Scientist: The target is a ribosomal protein L9 domain-containing protein from a marine metagenome: MVEVARGYARNYLVPQGLAVEAGSGMTAQAEAMQRKRALQAAADKTEAEESAARLEGLVVQVAAKASEAGRLFGSVGVVEVVSALVDQFGLEVDRGQVSGDPVKDLGTHGFTVRLHPEVDLQVSVEVQAEE

The starting binder is this nanobody: EVQLVESGGGLVQPGGSLRLSCAASGRPLSRFNNGWFRQAPGQEREFVALIYVNPSVTDYSDSAKGRFTISRDNAKNTVYLQMNSLKPEDTGVYFCAAGYFSPGGKYYWGQGTQVTVSS

Here is the predicted structure of the unmutated complex.
């Protein structure tokens, strides 16, 4: 078990307590602004990594109508996965952050969730028959 | 929005038990992941326990695993932390939280309840 627990606390608490020392001269404000953006980007990546570690191995449950052979009458795609992630795990993402081929059969299928440009989460989607 | 009020803290001897409660108003806790965090003086706030929107899924810090149990009662809009086998190192202010996994997302916090474990 990695230190998944600390990611949740950091996701709520914006990184604070950073001392920013401005240089002298006209570029000091530009340099301070760049340091602030770099610190925020590092914090965002760290939050995403901690979220990914906590959510490692999660299985999303989706019910769909299927034939006796297990073929879906429709398909399960990104829209259904996004909705299930919020409803089951409180993971709020946009459709553009989720990738995977539309699923046409019952069983376990893989989708990828991009939490950050450098952080992906692999998600298993279990499609079960509904009556 | 959401207001969270913790209760159930107090002074307890090592090996004892406490049950913390976090009552919510405004919005249903069932729509959020809910967690407990704690902070000792001079230390960073640390994760203790989490229950997901799907309440069958829970997570615990290494120090809490096996001793603490998080649960949620949707009818009472309340999340609980049952703490057993308490140790002096569990001393701190315990905060309830509600929110989502979302970079930059907003989490709601209670004001905290003091837990002191000493002989």
């Amino acid at each position: 078990m990695v230190e998944v627990a600390r990611g949740y606390a950091r996701n709520y608490l914006v990184p604070q307590g950073l001392a920013v020392e401005a240089g002298s001269g006209m570029t000091a404000q530009a340099e301070a602004m760049q340091r602030k953006r770099a610190l925020q980007a590092a914090a965002d990546k760290t939050e995403a990594e901690e979220s990914a570690a906590r959510l490692e191995g999660l299985v999303v449950q989706v019910a769909a109508k299927a034939s006796e052979a297990g073929r879906l009458f429709g398909s399960v795609g990104v829209v259904e996965v996004v909705s299930a992630l919020v409803d089951q795990f409180g993971l709020e993402v946009d459709r553009g952050q989720v990738s995977g081929d539309p699923v046409k059969d019952l069983g376990t299928h893989g989708f990828t969730v991009r939490l950050h440009p450098e952080v992906d989460l692999q998600v298993s989607v279990e499609v079960q028959a509904e009556e | 929005e959401v207001q969270l009020v913790e209760s159930g803290g107090g002074l307890v001897q090592p090996g004892g038990s406490l049950r913390l409660s976090c009552a919510a108003s405004g919005r249903p806790l069932s729509r959020f992941n809910n967690g407990w965090f704690r902070q000792a003086p001079g230390q960073e706030r640390e994760f203790v326990a989490l229950i997901y929107v799907n309440p069958s899924v829970t997570d615990y810090s290494d120090s809490a695993k096996g001793r603490f149990t998080i649960s949620r009662d949707n009818a009472k809009n309340t999340v609980y932390l049952q703490m057993n086998s308490l140790k002096p190192e569990d001393t701190g202010v315990y905060f309830c939280a509600a929110g989502y996994f979302s970079p930059g997302g907003k989490y709601y916090w209670g004001q905290g309840t003091q837990v002191t474990v000493s002989s």

Where does it sit?

Colleague: Numbering each chain sequentially, not by an antibody scheme, its CDRs cover the target's helical residues Arg54, Leu55 and Asp87 to Phe89, and the loop from Gly90 to Glu92. It also reaches the target's Tyr8 and Tyr12. All the structures and outcomes here come from modelling, with no experimental test. Each trial is compared with the reference, the best design so far.

Scientist: Is Y107H, in CDR3, predicted to improve on the start?

Colleague: Yes, and it becomes the reference. Tyr107 lies against the target's Asn11 and Tyr12, whereas histidine only grazes its Glu47. The binder repositions, and its framework Phe37 leaves the target's Tyr8. Lost contacts don't explain a gain, so the new placement may matter more.

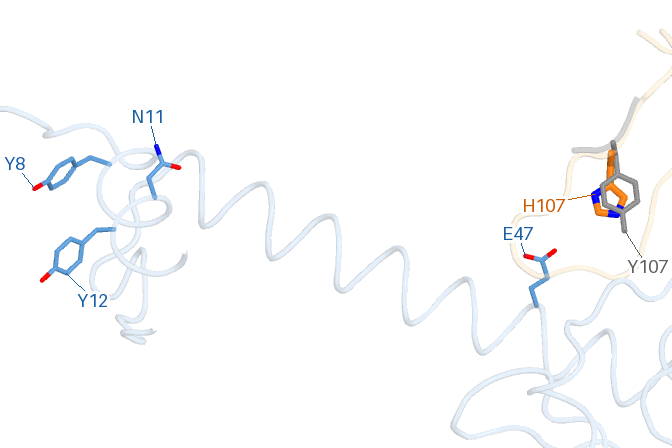
Y107H near the target's Tyr8, Asn11, Tyr12 and Glu47, with the old side chain gray, the new one orange and target residues blue. Each close-up shows one of several predicted models, with close polar atoms joined by dashes; the text counts only contacts that most of the models share.

Scientist: Any binding benefit from V53T, in CDR2?

Colleague: None, it's a predicted liability. Val53 rests against the target's Asp87 and Gln88. Threonine offers hydrogen bonding to the backbone along Val86 to Gly90, but the binder moves and its Tyr100 loses the target's Glu92. The polar contacts may not repay that loss or the cost of shedding water.

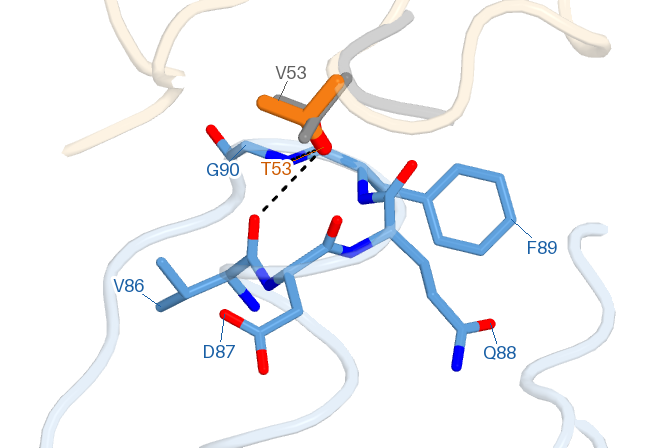
V53T beside the target's Val86 to Gly90.

Scientist: Does Y52L, also in CDR2, favour or disfavour binding?

Colleague: It strongly disfavours it in the model. Tyr52 covers the target's Leu55, Leu58 and Phe89 and hydrogen-bonds to the Arg54 backbone. With leucine, no reliable complex emerges. That hydrophobic patch probably needs a broad, flat ring.

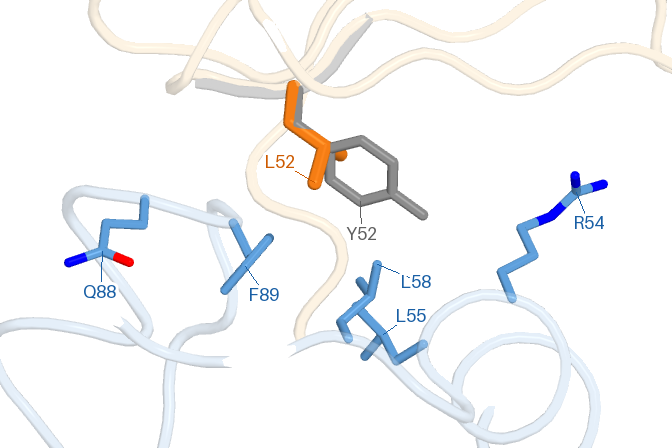
Y52L laid onto the earlier pose, with the target's Arg54, Leu55, Leu58, Gln88 and Phe89.

Scientist: Summarise the consequence of Y52F.

Colleague: Enhanced predicted binding, so it joins Y107H in the reference. Phenylalanine gives up the hydrogen bond but, in an adjusted pose, still covers the target's Leu55, Leu58 and Phe89. The ring seems to be what counts, and the hydroxyl may be a burden in such greasy surroundings.

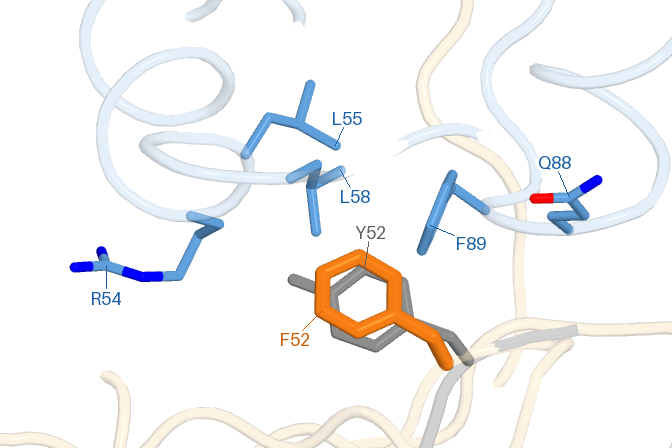
Y52F among the target's Arg54, Leu55, Leu58, Gln88 and Phe89.

Scientist: Would you keep or drop F101Y, in CDR3?

Colleague: Drop it, as predicted binding suffers badly. Both rings touch the target's Ser51, Arg54, Leu55 and Leu91, with backbone hydrogen bonds to Gly90 and Glu92. However, the binder shifts and its Phe52 loses the target's Leu58. The hydroxyl may be hard to accommodate, though such similar contacts hardly explain so large a drop.

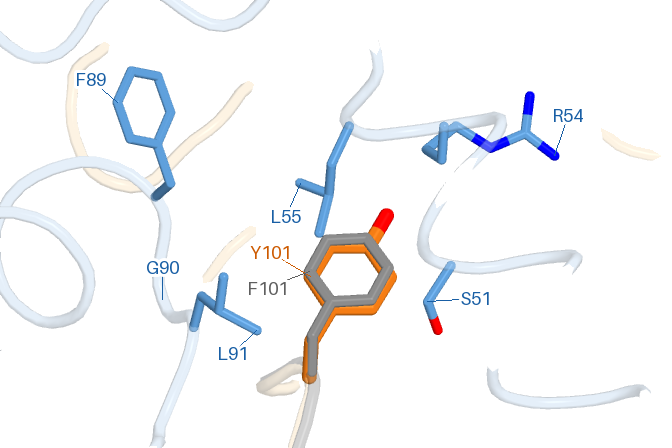
F101Y with the target's Ser51, Arg54, Leu55 and Phe89 to Leu91.

Scientist: Can I order F101V without worrying about losing binding?

Colleague: No, expect a steep fall. In a changed pose, the residue keeps the target's Leu55, Leu91 and Gly90 and makes a backbone hydrogen bond to Ser51, but loses Arg54 and the bond to Glu92. Valine is presumably too small to fill the ring's space.

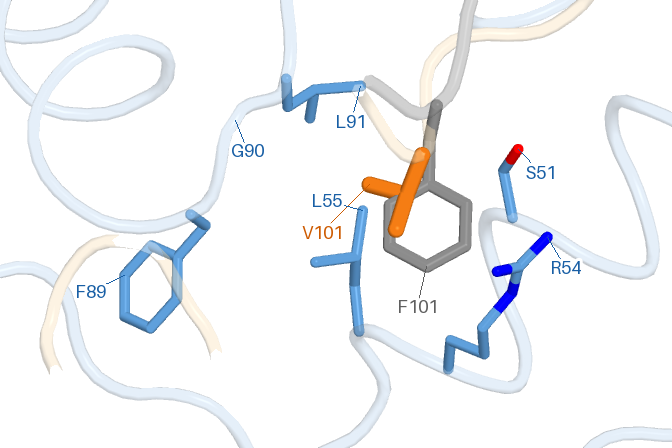
F101V with the old binder laid onto the new pose, near the target's Ser51, Arg54, Leu55 and Phe89 to Leu91.

Scientist: Is S102R, next door, a predicted improvement?

Colleague: No, roughly equal, so the reference stands. Ser102 already touches the target's Glu92, and arginine adds a salt bridge as the binder resettles. Desolvating the charges and restraining a flexible side chain may cancel the attraction.

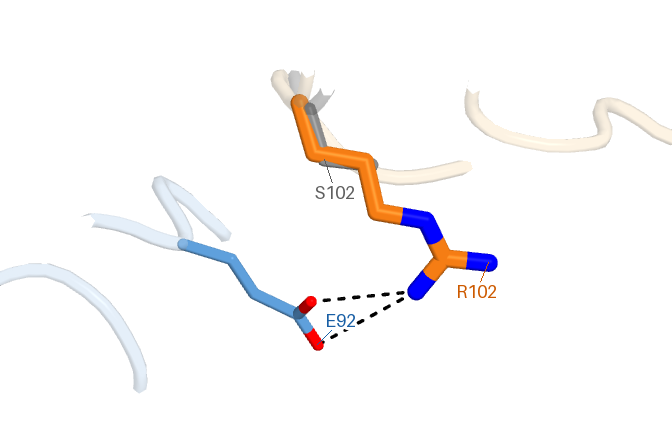
S102R and the target's Glu92, with the old binder laid onto the new pose.

Scientist: Any benefit from N33Y, in CDR1?

Colleague: None, it's a severe liability in the prediction. Asn33 hydrogen-bonds to the backbone of the target's Phe89, and with tyrosine the model finds no convincing placement. A bulky ring probably cannot reproduce the small amide's geometry.

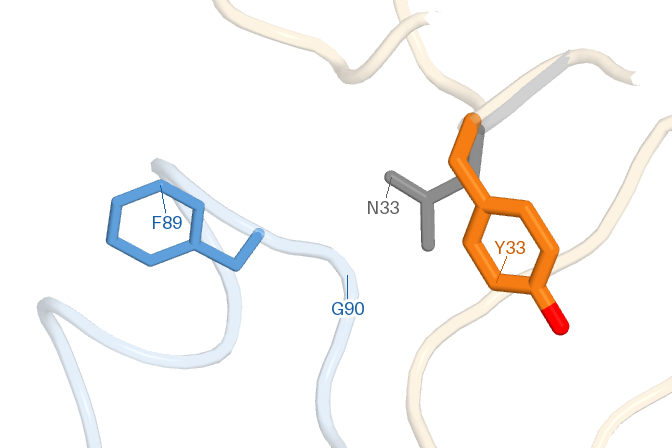
N33Y laid onto the earlier pose, beside the target's Phe89 and Gly90.

Scientist: Which way does L50W, in CDR2, push binding?

Colleague: The model strongly disfavours it. Leu50 leans on the target's Arg54, while tryptophan holds no consistent contact and the binder is displaced. The double ring may be too large for this spot.

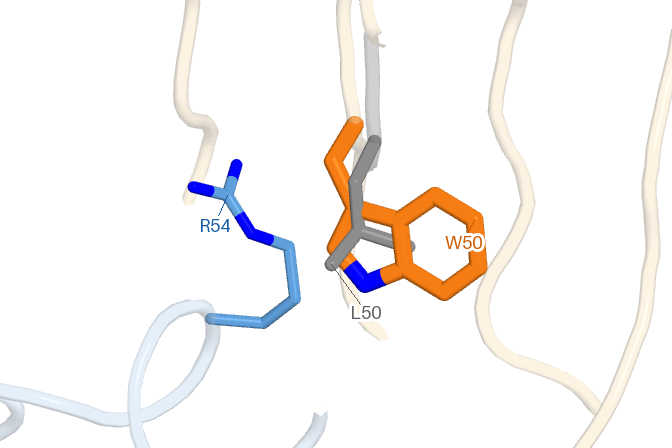
L50W next to the target's Arg54.

Scientist: What is the consequence of F101Q?

Colleague: Greatly reduced predicted binding. Phe101 nestles against the target's Leu55 and Leu91, and the glutamine variant has no dependable pose. Together with tyrosine and valine, this suggests a need for both aromatic bulk and a nonpolar tip.

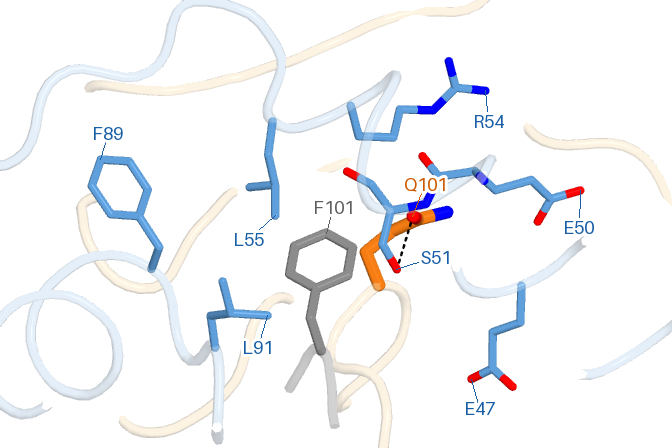
F101Q with the target's Glu47, Glu50, Ser51, Arg54, Leu55, Phe89 and Leu91.

Scientist: Keep or drop L50F/Y100R?

Colleague: Keep it. Predicted binding improves, and both mutations enter the reference. Phe50 retains leucine's contact with the target's Arg54 and adds Tyr8. In CDR3, Arg100 trades tyrosine's contact with the target's Gly90 for a salt bridge to Glu92, which both side chains touch. The binder readjusts, bringing its Phe101 against Gly90. Wider packing and charge pairing could each help, but this trial cannot separate them.

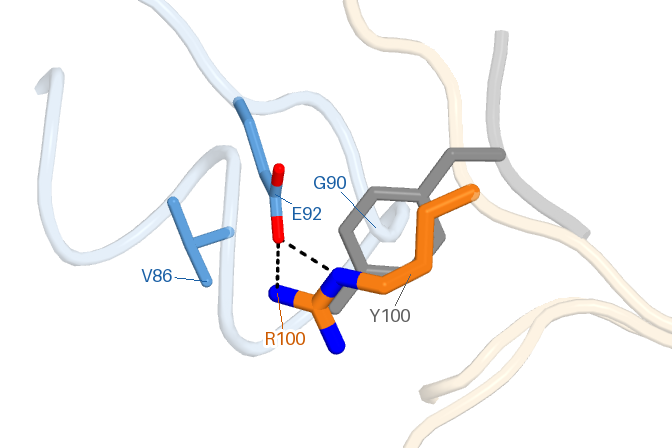
Y100R with the old binder laid onto the new pose, near the target's Val86, Gly90 and Glu92.

Scientist: Is F52L/V57A safe to order?

Colleague: No, predicted binding drops sharply. Phe52 spans the target's Arg54, Leu55, Leu58 and Phe89, and Val57, also in CDR2, touches Phe89. Shrinking both leaves no credible complex. Leucine at 52 does similar damage alone, so alanine's share is unknown.

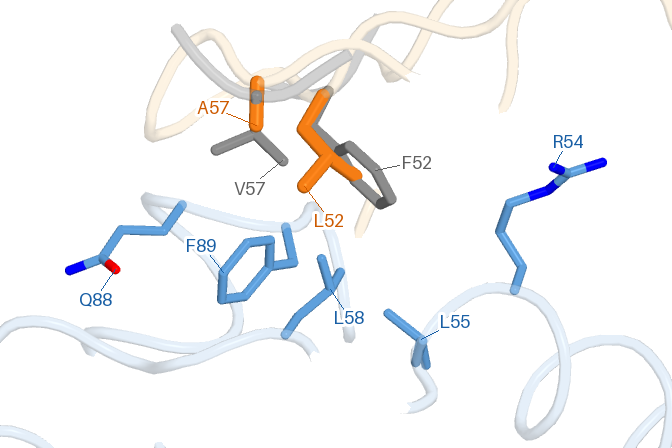
F52L/V57A laid onto the earlier pose, with the target's Arg54, Leu55, Leu58, Gln88 and Phe89.

Scientist: Does S102Y/G104Y, in CDR3, improve on the reference?

Colleague: No, it's a large predicted step backward. Ser102 touches the target's Glu92, and Gly104 just brushes Glu47. In the altered pose, Tyr102 meets the target's Ala48 and Leu115, with a backbone hydrogen bond to Ser51, and Tyr104 meets Asp44. Meanwhile, the binder's Phe101 loses its packing against Gly90 and its backbone bond to Glu92. The new contacts seem to pull the loop off its anchor, though neither mutation can be singled out.

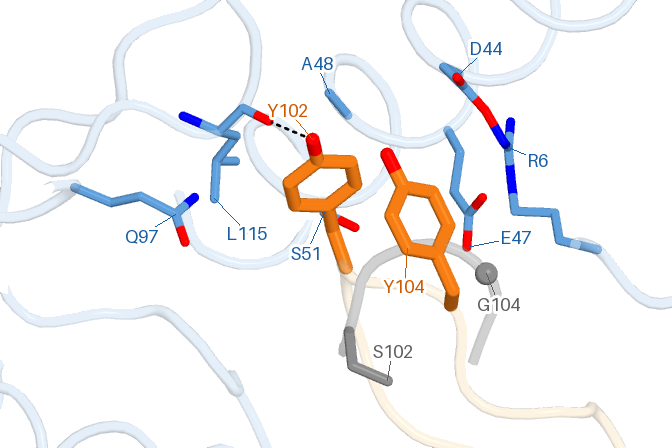
S102Y/G104Y with the target's Arg6, Asp44, Glu47, Ala48, Ser51, Gln97 and Leu115.

Scientist: Is anything gained from N33T?

Colleague: Nothing, the predicted loss is large. Asn33 bonds to the target's Phe89 backbone, but threonine yields no trustworthy pose. Since both a bulky residue and a small polar one fare badly, the amide's particular reach and geometry probably matter.

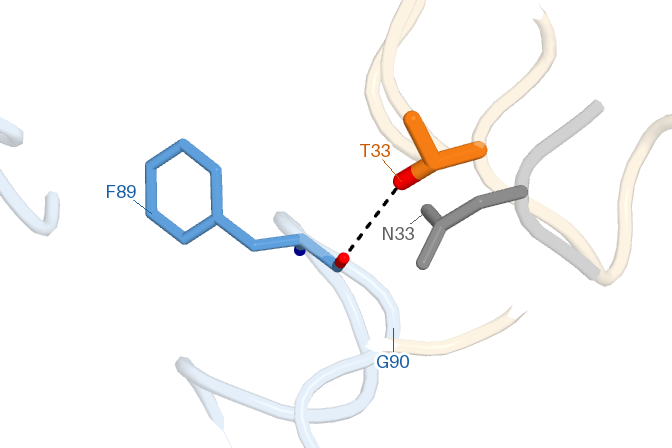
N33T laid onto the earlier pose, beside the target's Phe89 and Gly90.

Scientist: Does F50N favour or disfavour binding?

Colleague: It is predicted to disfavour it heavily. Phe50 contacts the target's Tyr8 and Arg54, while asparagine has no lasting partner. The binder moves, and its framework Phe47 loses Arg54 too. Considering tryptophan as well, this position seems to suit a medium-sized hydrophobic group.

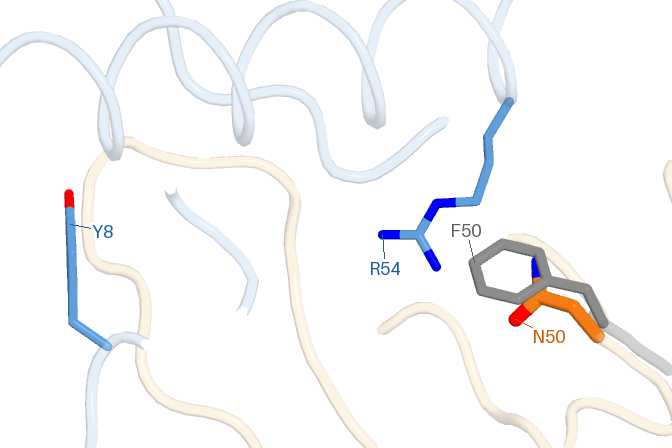
F50N near the target's Tyr8 and Arg54.

Scientist: Sum up the effect of F50L/F52Y.

Colleague: Reduced predicted binding, so the reference stays. With both starting residues restored, the pose changes, position 50 loses the target's Tyr8 and position 52 loses Arg54. Arg100 is still present, so the phenylalanines appear to contribute as a pair, though their shares aren't separated here.

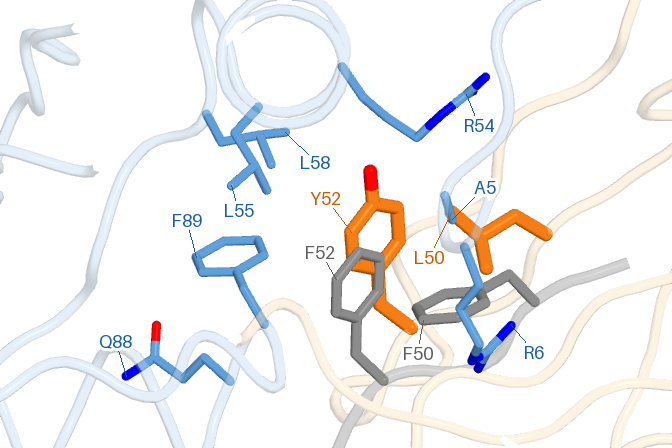
F50L/F52Y with the target's Ala5, Arg6, Arg54, Leu55, Leu58, Gln88 and Phe89.

Scientist: Which design is best overall?

Colleague: The one carrying L50F/Y52F/Y100R/Y107H, with a confidently modelled interface and far better predicted binding than the start: EVQLVESGGGLVQPGGSLRLSCAASGRPLSRFNNGWFRQAPGQEREFVAFIFVNPSVTDYSDSAKGRFTISRDNAKNTVYLQMNSLKPEDTGVYFCAAGRFSPGGKHYWGQGTQVTVSS

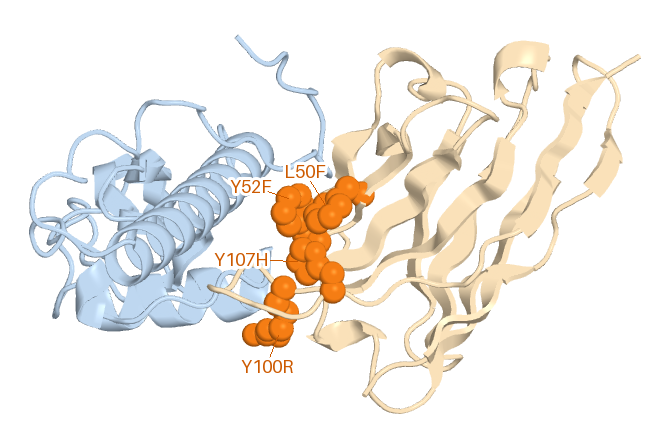
The final complex, with the target pale blue, the binder pale orange and side chains that differ from the start as orange spheres.

Scientist: So what does this target want from a binder?

Colleague: The predictions favour phenylalanine at binder positions 52 and 101, covering the hydrophobic surface formed by the target's Leu55, Leu58, Phe89 and Leu91. They also favour Phe50 against the target's Tyr8 and Arg54, together with Arg100 pairing with Glu92, and histidine over tyrosine at 107.

The target's backbone matters too, with hydrogen bonds from the binder's Asn33 to Phe89, Asn54 to Gln88, and Phe101 to Gly90 and Glu92. The binder's Asp59 forms a salt bridge with the target's Arg54, though no trial varies Asp59 or Asn54.

The predictions argue against shrinking the rings at 52 or 101 or giving them hydroxyls, and against tyrosine or threonine at 33, threonine at 53, tryptophan or asparagine at 50, and paired tyrosines at 102 and 104. Extra contacts are poor compensation when these anchors are disturbed.